# Nanobody variants against a helix-turn-helix DNA binding domain protein

Target, a helix-turn-helix DNA binding domain protein: MSTPAQYRKKPVVVEALQWTGDNAEDLAEWATMPCHGAIPGSELICFMSMDDDEIFDTVESMRYDEFRAVGATAALWVNANQSWLPIKDGEWVVKDRLGFYPVEDGVFAETYEPVP

Starting nanobody, numbered sequentially along the chain: QVQLQESGGGLVQAGGSLRLSCAASGRTDSIYKMGWFRQAPGKEREFVAAISWRSGRTKYVDSVKGRFTISRDNSKNTVYLEMNSLKPEDTAVYYCGAIDNSMIRGFPPEAVNYWGQGTQVTVSS

Modelled complex:
């Protein structure tokens, strides 16, 4: 018979940057992944503003409409999902060992603290 | 899984026109961008023009703006390069390329997944 036991999560330090609506260049430069396979010397972008002129190349037109409908102002590639996800102004982009993921501002404030 | 077939190259006098075609076959639903590079003898391959497969947005190198037009016909899975007011410095082998990855910004040659065989364009003085 298996029964639940208590565990405490180990602390980890991560990098994070808040999407403000105005800092797309900083996020796009920072939020990159090493190229996979046969594209040496290139980095894969993981962040793009919904106002970027390449946004339709990045997200498909049907997904673009879905993103706009939920109020997205940017798109983030989440490697664990193997897809672009919508994000809004004020959300945090957090980097861990698997890639980038979004965290809502209120949740971020409750669960993360600065490292001195 | 994508094959690219170029056509339309040839010899033309300065000031003349040519139209290059690049037909895509295979898994064409995976294509995000297509475009053209060119390589003159003794030079590196240079970007010429690109078109977004889905949106139709275009980009050009400055030296061809106003003279070259890239377009697509999705019903034929074909991209065209209309080249007008040709100059001797446009002489090169023109290569069609396709990118099948949505995480690539621009049209860098190192990110091109599929290349055509090249078609020679020669512009005589």
């Amino acid at each position: 018979m298996s029964t639940p036991a208590q565990y405490r999560k180990k602390p980890v330090v991560v990098e994070a940057l808040q999407w403000t609506g105005d800092n797309a260049e900083d996020l796009a430069e920072w939020a990159t992944m090493p190229c996979h396979g046969a594209i040496p010397g290139s980095e894969l972008i993981c962040f793009m503003s919904m106002d970027d002129d390449e946004i339709f190349d990045t997200v498909e037109s049907m997904r673009y409409d879905e993103f706009r409908a939920v109020g997205a102002t940017a798109a983030l590639w989440v490697n664990a999902n193997q897809s672009w996800l919508p994000i809004k102004d004020g959300e945090w982009v957090v980097k861990d060992r698997l890639g980038f993921y979004p965290v809502e501002d209120g949740v971020f404030a409750e669960t993360y603290e600065p490292v001195p | 899984q994508v094959q690219l077939q170029e056509s339309g190259g040839g010899l033309v006098q300065a000031g003349g026109s040519l139209r290059l075609s690049c037909a895509a076959s295979g898994r064409t639903d995976s294509i995000y961008k297509m475009g053209w590079f060119r390589q003159a003898p003794g030079k590196e391959r240079e970007f010429v023009a690109a078109i977004s497969w889905r949106s139709g947005r275009t980009k050009y190198v400055d030296s061809v703006k106003g003279r070259f037009t890239i377009s697509r016909d999705n019903s034929k899975n074909t991209v065209y390069l209309e080249m007008n007011s040709l100059k001797p410095e446009d002489t090169a082998v023109y290569y069609c390329g396709a990118i099948d990855n949505s995480m690539i910004r621009g049209f860098p040659p190192e990110a091109v997944n599929y290349w055509g065989q090249g078609t020679q364009v020669t512009v005589s003085s």

All structures and changes in binding described here come from computation, and none has been measured.

## CDR2 and the neighbouring loops

In round 1, following p.Lys59Gly, the target is predicted to be bound less well than by the starting design, which remains the baseline. The swap removes a long, positively charged side chain from CDR2 and loosens the backbone. Neither design can be placed reliably on the target, so no particular contact accounts for the loss.

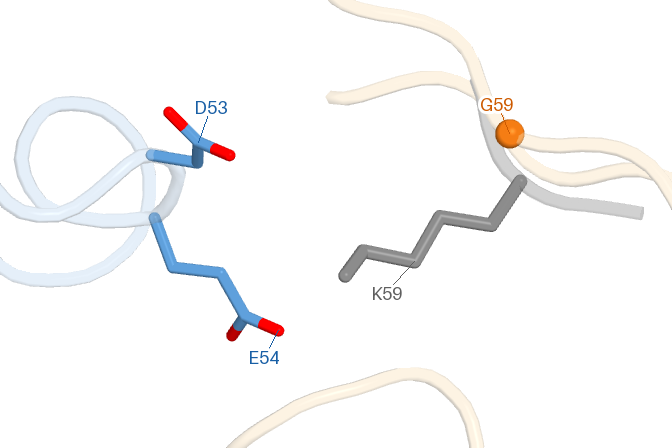
The p.Lys59Gly site, with the old side chain in gray, the new residue in orange, and target Asp53 and Glu54 in blue. Only one of the repeated predictions is pictured each time, with dashes for its possible hydrogen bonds; the description keeps to bonds found in a majority of the models.

The p.Ser102Leu + p.Asn113Gly variant of round 2 is expected to leave the nanobody less able to bind. CDR3 trades a small hydroxyl side chain for a branched hydrocarbon and also loses an amide. The binding geometry stays uncertain, and the effects of the two swaps cannot be separated.

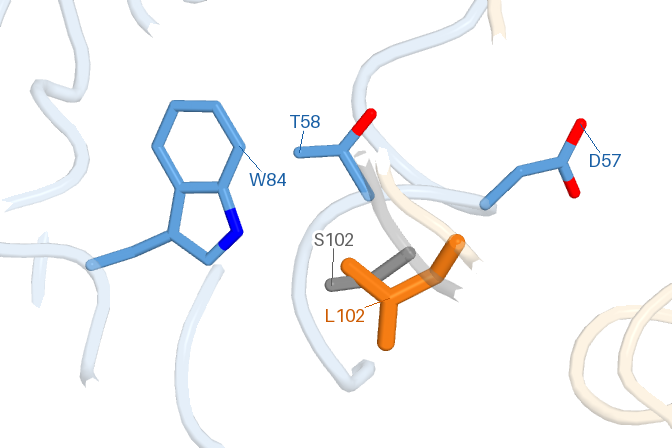
The p.Ser102Leu swap with target Asp57, Thr58 and Trp84.

For round 3, calculations indicate that p.Lys33Arg + p.Ser102Met disfavors complex formation. The CDR1 swap keeps a positive charge but spreads it over a broader group, while the CDR3 swap adds a flexible, nonpolar chain. Added bulk at either site could be the cost, though there is no dependable structure to check this against.

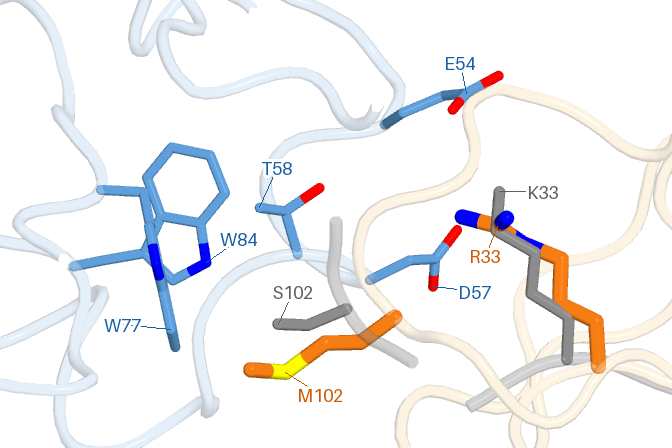
The p.Lys33Arg + p.Ser102Met swaps with target Glu54, Asp57, Thr58, Trp77 and Trp84.

With p.Tyr32Phe in round 4, predicted binding is about as good as that of the baseline. This CDR1 residue loses its hydroxyl and keeps its aromatic ring, which suggests that the hydroxyl matters little in this still poorly defined complex. The swap is not carried forward.

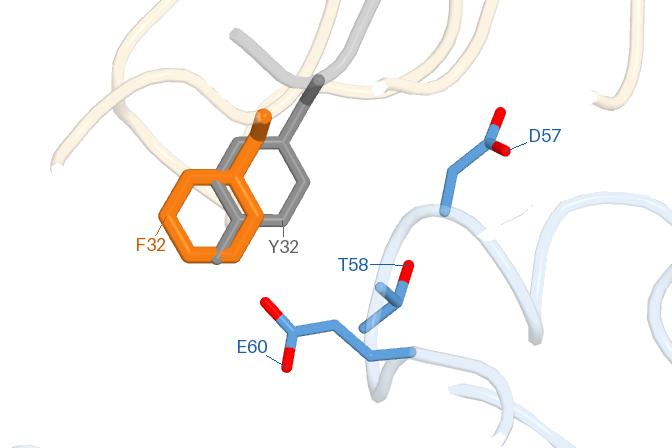
The p.Tyr32Phe swap with target Asp57, Thr58 and Glu60.

## The middle of CDR3, with CDR1 and CDR2

In round 5, the p.Ser102Arg + p.Arg105Tyr variant is computed to be less able to bind than the baseline. In effect, an arginine moves three places along CDR3 and an aromatic ring fills its old position. Net charge is unchanged, so the location of the charge may matter, although the contacts are unresolved and the change in shape could equally be responsible.

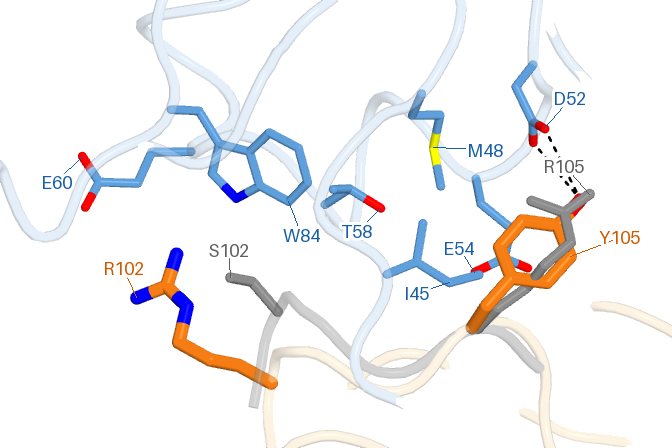
The p.Ser102Arg + p.Arg105Tyr swaps with target residues including Asp52, Glu54, Thr58 and Glu60.

Calculations for round 6 indicate that p.Arg54Lys + p.Ile104Leu works against complex formation. Both swaps are conservative: CDR2 keeps its positive charge, and CDR3 keeps a hydrocarbon of the same size with a shifted branch point. With no settled arrangement of the two proteins, the cause remains open.

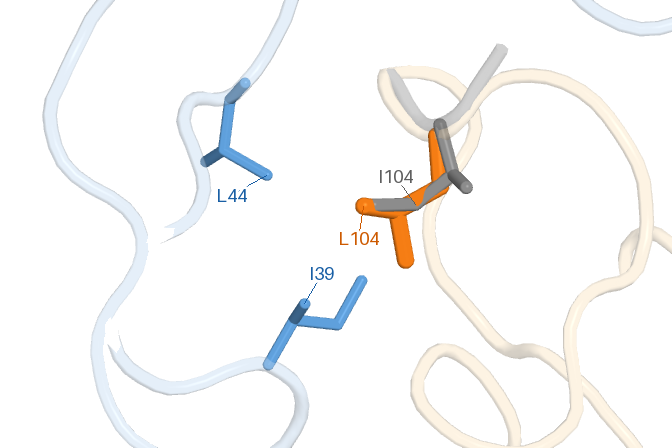
The p.Ile104Leu swap with target Ile39 and Leu44.

Following p.Ile104Arg + p.Gly106Ala in round 7, the target is expected to be bound more weakly than by the baseline. A hydrophobic CDR3 residue becomes long and charged, and a nearby glycine gains a methyl group that restricts its backbone angles. Either could disturb the loop, but the modelled complex is too uncertain to show how.

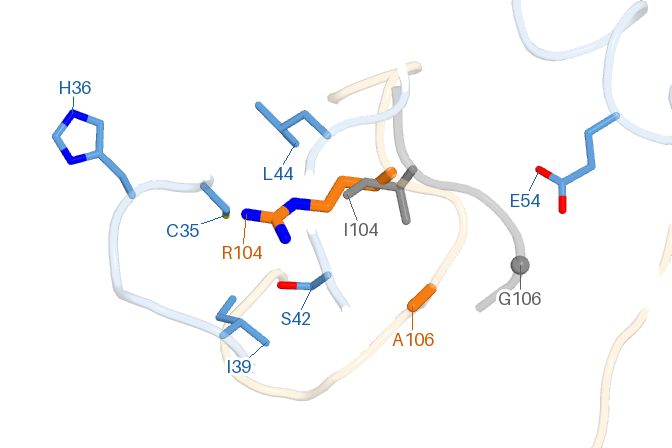
The p.Ile104Arg + p.Gly106Ala swaps with target residues including His36, Ile39, Leu44 and Glu54.

Round 8's p.Tyr32Phe + p.Ser52Asn variant is predicted to be a poorer binder than the baseline. Because the CDR1 swap is roughly neutral alone, suspicion falls on CDR2, where a larger amide replaces the serine hydroxyl. That inference rests on the comparison with round 4, as no contacts can be assigned.

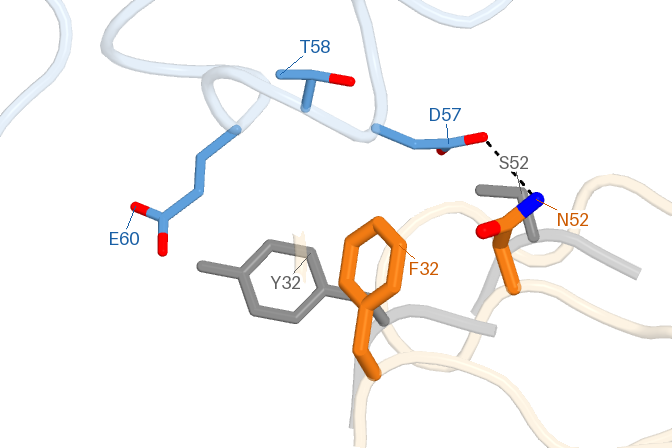
The p.Tyr32Phe + p.Ser52Asn swaps with target Asp57, Thr58 and Glu60.

In round 9, calculations indicate that p.Met103Tyr makes complex formation less favorable. Methionine can bend to fit an irregular hydrophobic surface, whereas tyrosine brings a rigid ring with a polar tip. This CDR3 position may prefer the more adaptable chain, though neither design has a trustworthy placement on the target.

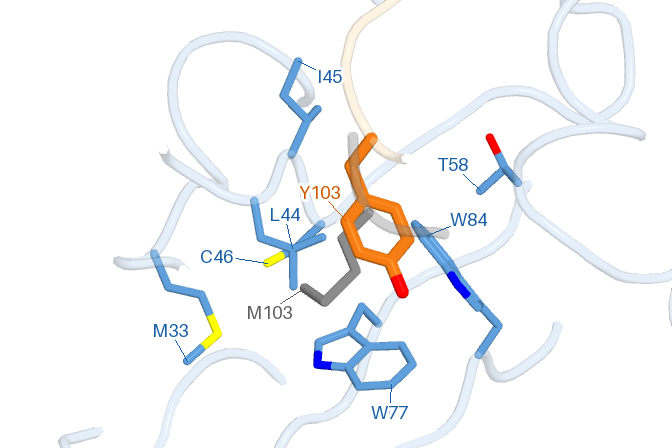
The p.Met103Tyr swap with target residues including Met33, Leu44, Ile45, Trp77 and Trp84.

After p.Ser52Thr + p.Gly106Ser in round 10, modelled binding is weaker than that of the baseline. The CDR2 residue keeps its hydroxyl but gains a methyl group, and CDR3 loses a flexible glycine. Together with rounds 7 and 8, this hints that these sites prefer small residues, but neither swap is isolated and structural support is lacking.

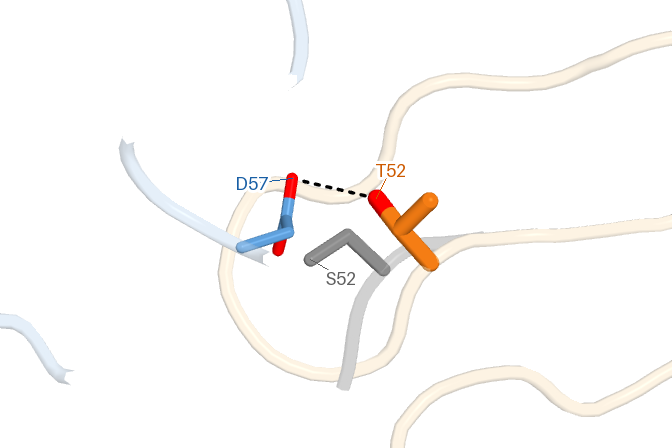
The p.Ser52Thr swap with target Asp57.

## Along CDR3 and across to the shorter loops

The p.Met103Tyr + p.Ala111Phe variant of round 11 is expected to bind less well than the baseline. It adds two aromatic rings to CDR3, and its orientation on the target remains undetermined. Since the tyrosine is already unfavorable alone, the result shows only that phenylalanine at position 111 does not make up for it.

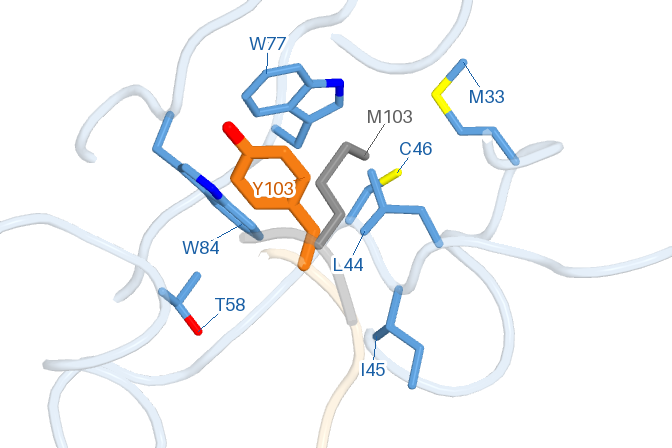
The p.Met103Tyr swap with target residues including Leu44, Ile45, Cys46, Trp77 and Trp84.

For round 12, calculations indicate that p.Ser102Arg + p.Met103Tyr disfavors the complex. Two large side chains now sit next to each other in CDR3, again without interpretable contacts. The tyrosine may be enough to explain the loss, so the arginine's role is unclear. The starting design is still the baseline.

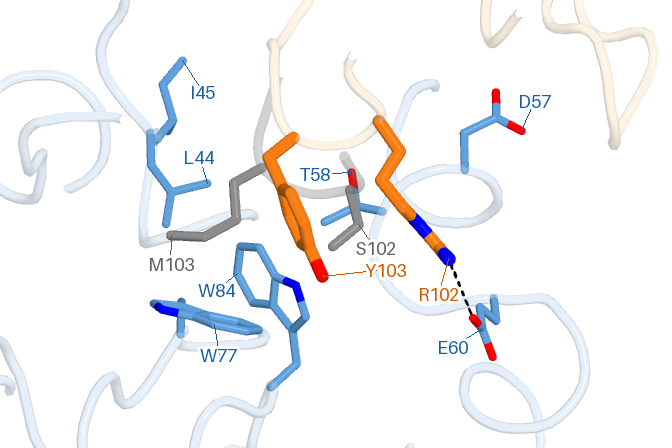
The p.Ser102Arg + p.Met103Tyr swaps with target residues including Ile45, Asp57, Glu60 and Trp84.

Following p.Ser102Asn + p.Ile104Val in round 13, the target is predicted to be bound better than by the baseline, and both CDR3 swaps are kept. The nanobody now takes up a well-defined position. Its Asn102 hydrogen-bonds to the backbone of target Thr58, in a short helix, while its Val104 only grazes target Leu44, Ile45 and Glu54.

An amide reaches farther than a serine hydroxyl and may help anchor the loop, a role that the nonpolar leucine and methionine or the much longer arginine would be less suited to fill. The smaller valine might also let the loop settle more closely. The gain belongs to the pair, since neither swap is tested alone.

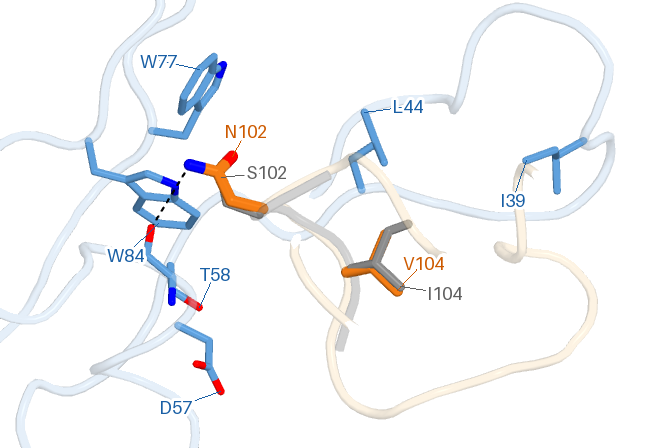
The p.Ser102Asn + p.Ile104Val swaps with target residues including Leu44, Asp57, Thr58 and Trp84.

In round 14, the p.Tyr32Trp + p.Arg54Phe variant is computed to be far better able to bind, and it becomes the baseline. In CDR1, Tyr32 makes only glancing contact with target Asp57 and Glu60, whereas Trp32 rests against both and against target Thr58. In CDR2, Arg54 lies against target Glu60 and forms a salt bridge with it. Phe54 gives up those interactions and merely brushes target Phe56.

Contacts also appear at unchanged positions. Binder Arg57 packs against target Asp53 and forms a salt bridge with it, and binder Arg105 pairs with target Glu54. A plausible reading is that the broader tryptophan ring covers the helix more fully while the loops settle closer to the acidic stretch before it, outweighing the lost salt bridge. How much each swap contributes is unknown.

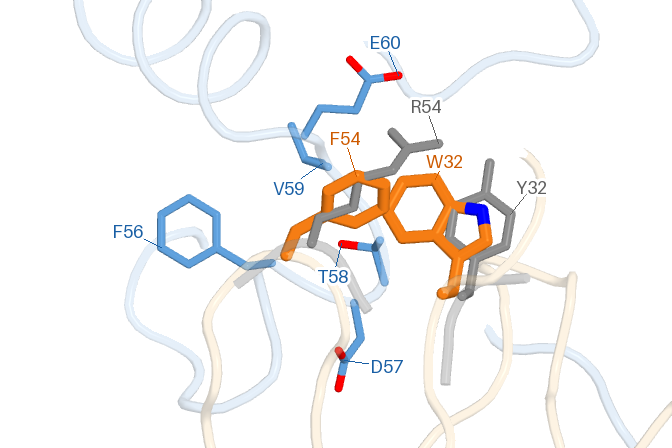
The p.Tyr32Trp + p.Arg54Phe swaps with target Phe56, Asp57, Thr58, Val59 and Glu60.

Calculations for round 15 indicate that p.Ala111Leu favors complex formation, and the swap joins the baseline. In CDR3, Ala111 scarcely reaches target Ile39, while Leu111 fits against target Cys35, Ser42 and Leu44. The adjacent binder residue, Glu110, also comes to rest on target Ser42. The longer hydrocarbon probably fills space over this uncharged patch that a methyl group leaves empty.

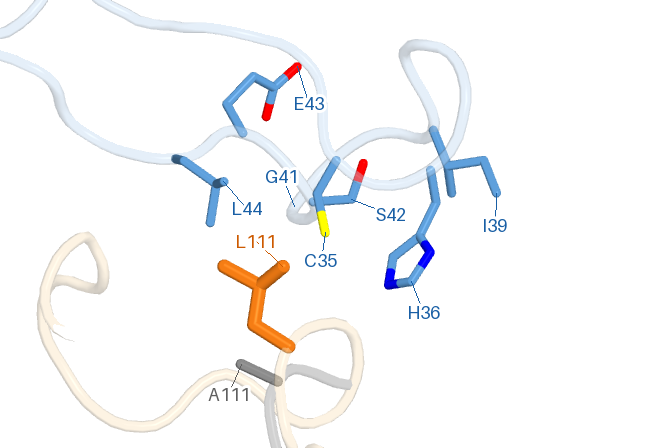
The p.Ala111Leu swap with target residues including Cys35, Ile39, Ser42 and Leu44.

## The whole interface

The best design overall carries p.Tyr32Trp + p.Arg54Phe + p.Ser102Asn + p.Ile104Val + p.Ala111Leu. It is predicted to bind far better than the starting nanobody, and its interface is modelled with confidence.

Final sequence: QVQLQESGGGLVQAGGSLRLSCAASGRTDSIWKMGWFRQAPGKEREFVAAISWFSGRTKYVDSVKGRFTISRDNSKNTVYLEMNSLKPEDTAVYYCGAIDNNMVRGFPPELVNYWGQGTQVTVSS

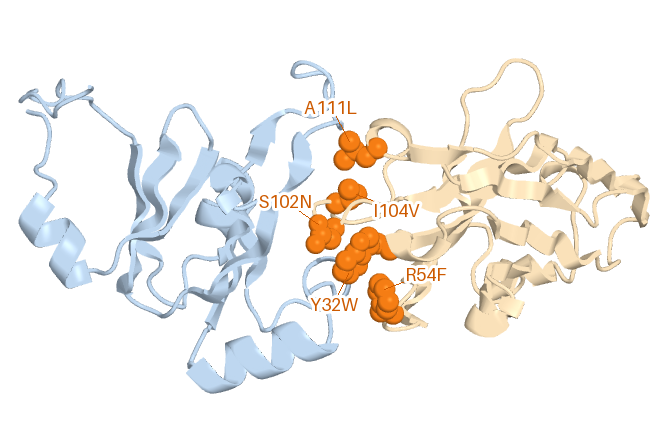
The whole final complex, with the target in pale blue, the binder in pale orange and the side chains that differ from the start as orange spheres.

At the target's short helix, the predictions favor a broad aromatic ring accompanied by compact polar side chains. Binder Trp32 covers target Asp57, Thr58 and nearby Glu60. Binder Asn102 hydrogen-bonds to the backbone of target Thr58 and, through its own backbone, to target Trp84. In CDR2, Ser52 hydrogen-bonds to target Asp57 and Ser55 lies against target Phe56.

Opposite the target's acidic residues, they favor well-placed positive charges and hydrogen-bond donors. Binder Lys33 forms salt bridges with target Glu54 and Asp57, and binder Arg105 does so with target Asp52 and Glu54. In the final model, binder Arg57 meets target Asp53 through packing and a hydrogen bond to that residue's backbone, while the backbone of binder Gly106 bonds to target Glu54. Not every charge pair is needed, as the design improves despite losing the one at binder position 54.

On the target's more hydrophobic surface, they favor nonpolar chains that can adapt to its shape. Binder Met103 nestles among target Met33, Leu44, Ile45, Trp77 and Trp84, with a main-chain hydrogen bond to Ile45. Binder Leu111 covers the neighbouring patch around target Cys35, and the backbone of binder Glu110 bonds to target His36.

The clearest swaps to avoid are tyrosine at binder position 103 and glycine at 59, each unfavorable alone in the starting design, although the final contacts do not explain the latter. Replacing binder Lys33 or Arg105, enlarging Ser52 or Gly106, or putting leucine, methionine or arginine at 102 also accompanies weaker predicted binding. Those cautions fit the final interface but are more tentative, because they come from paired swaps in complexes of uncertain geometry.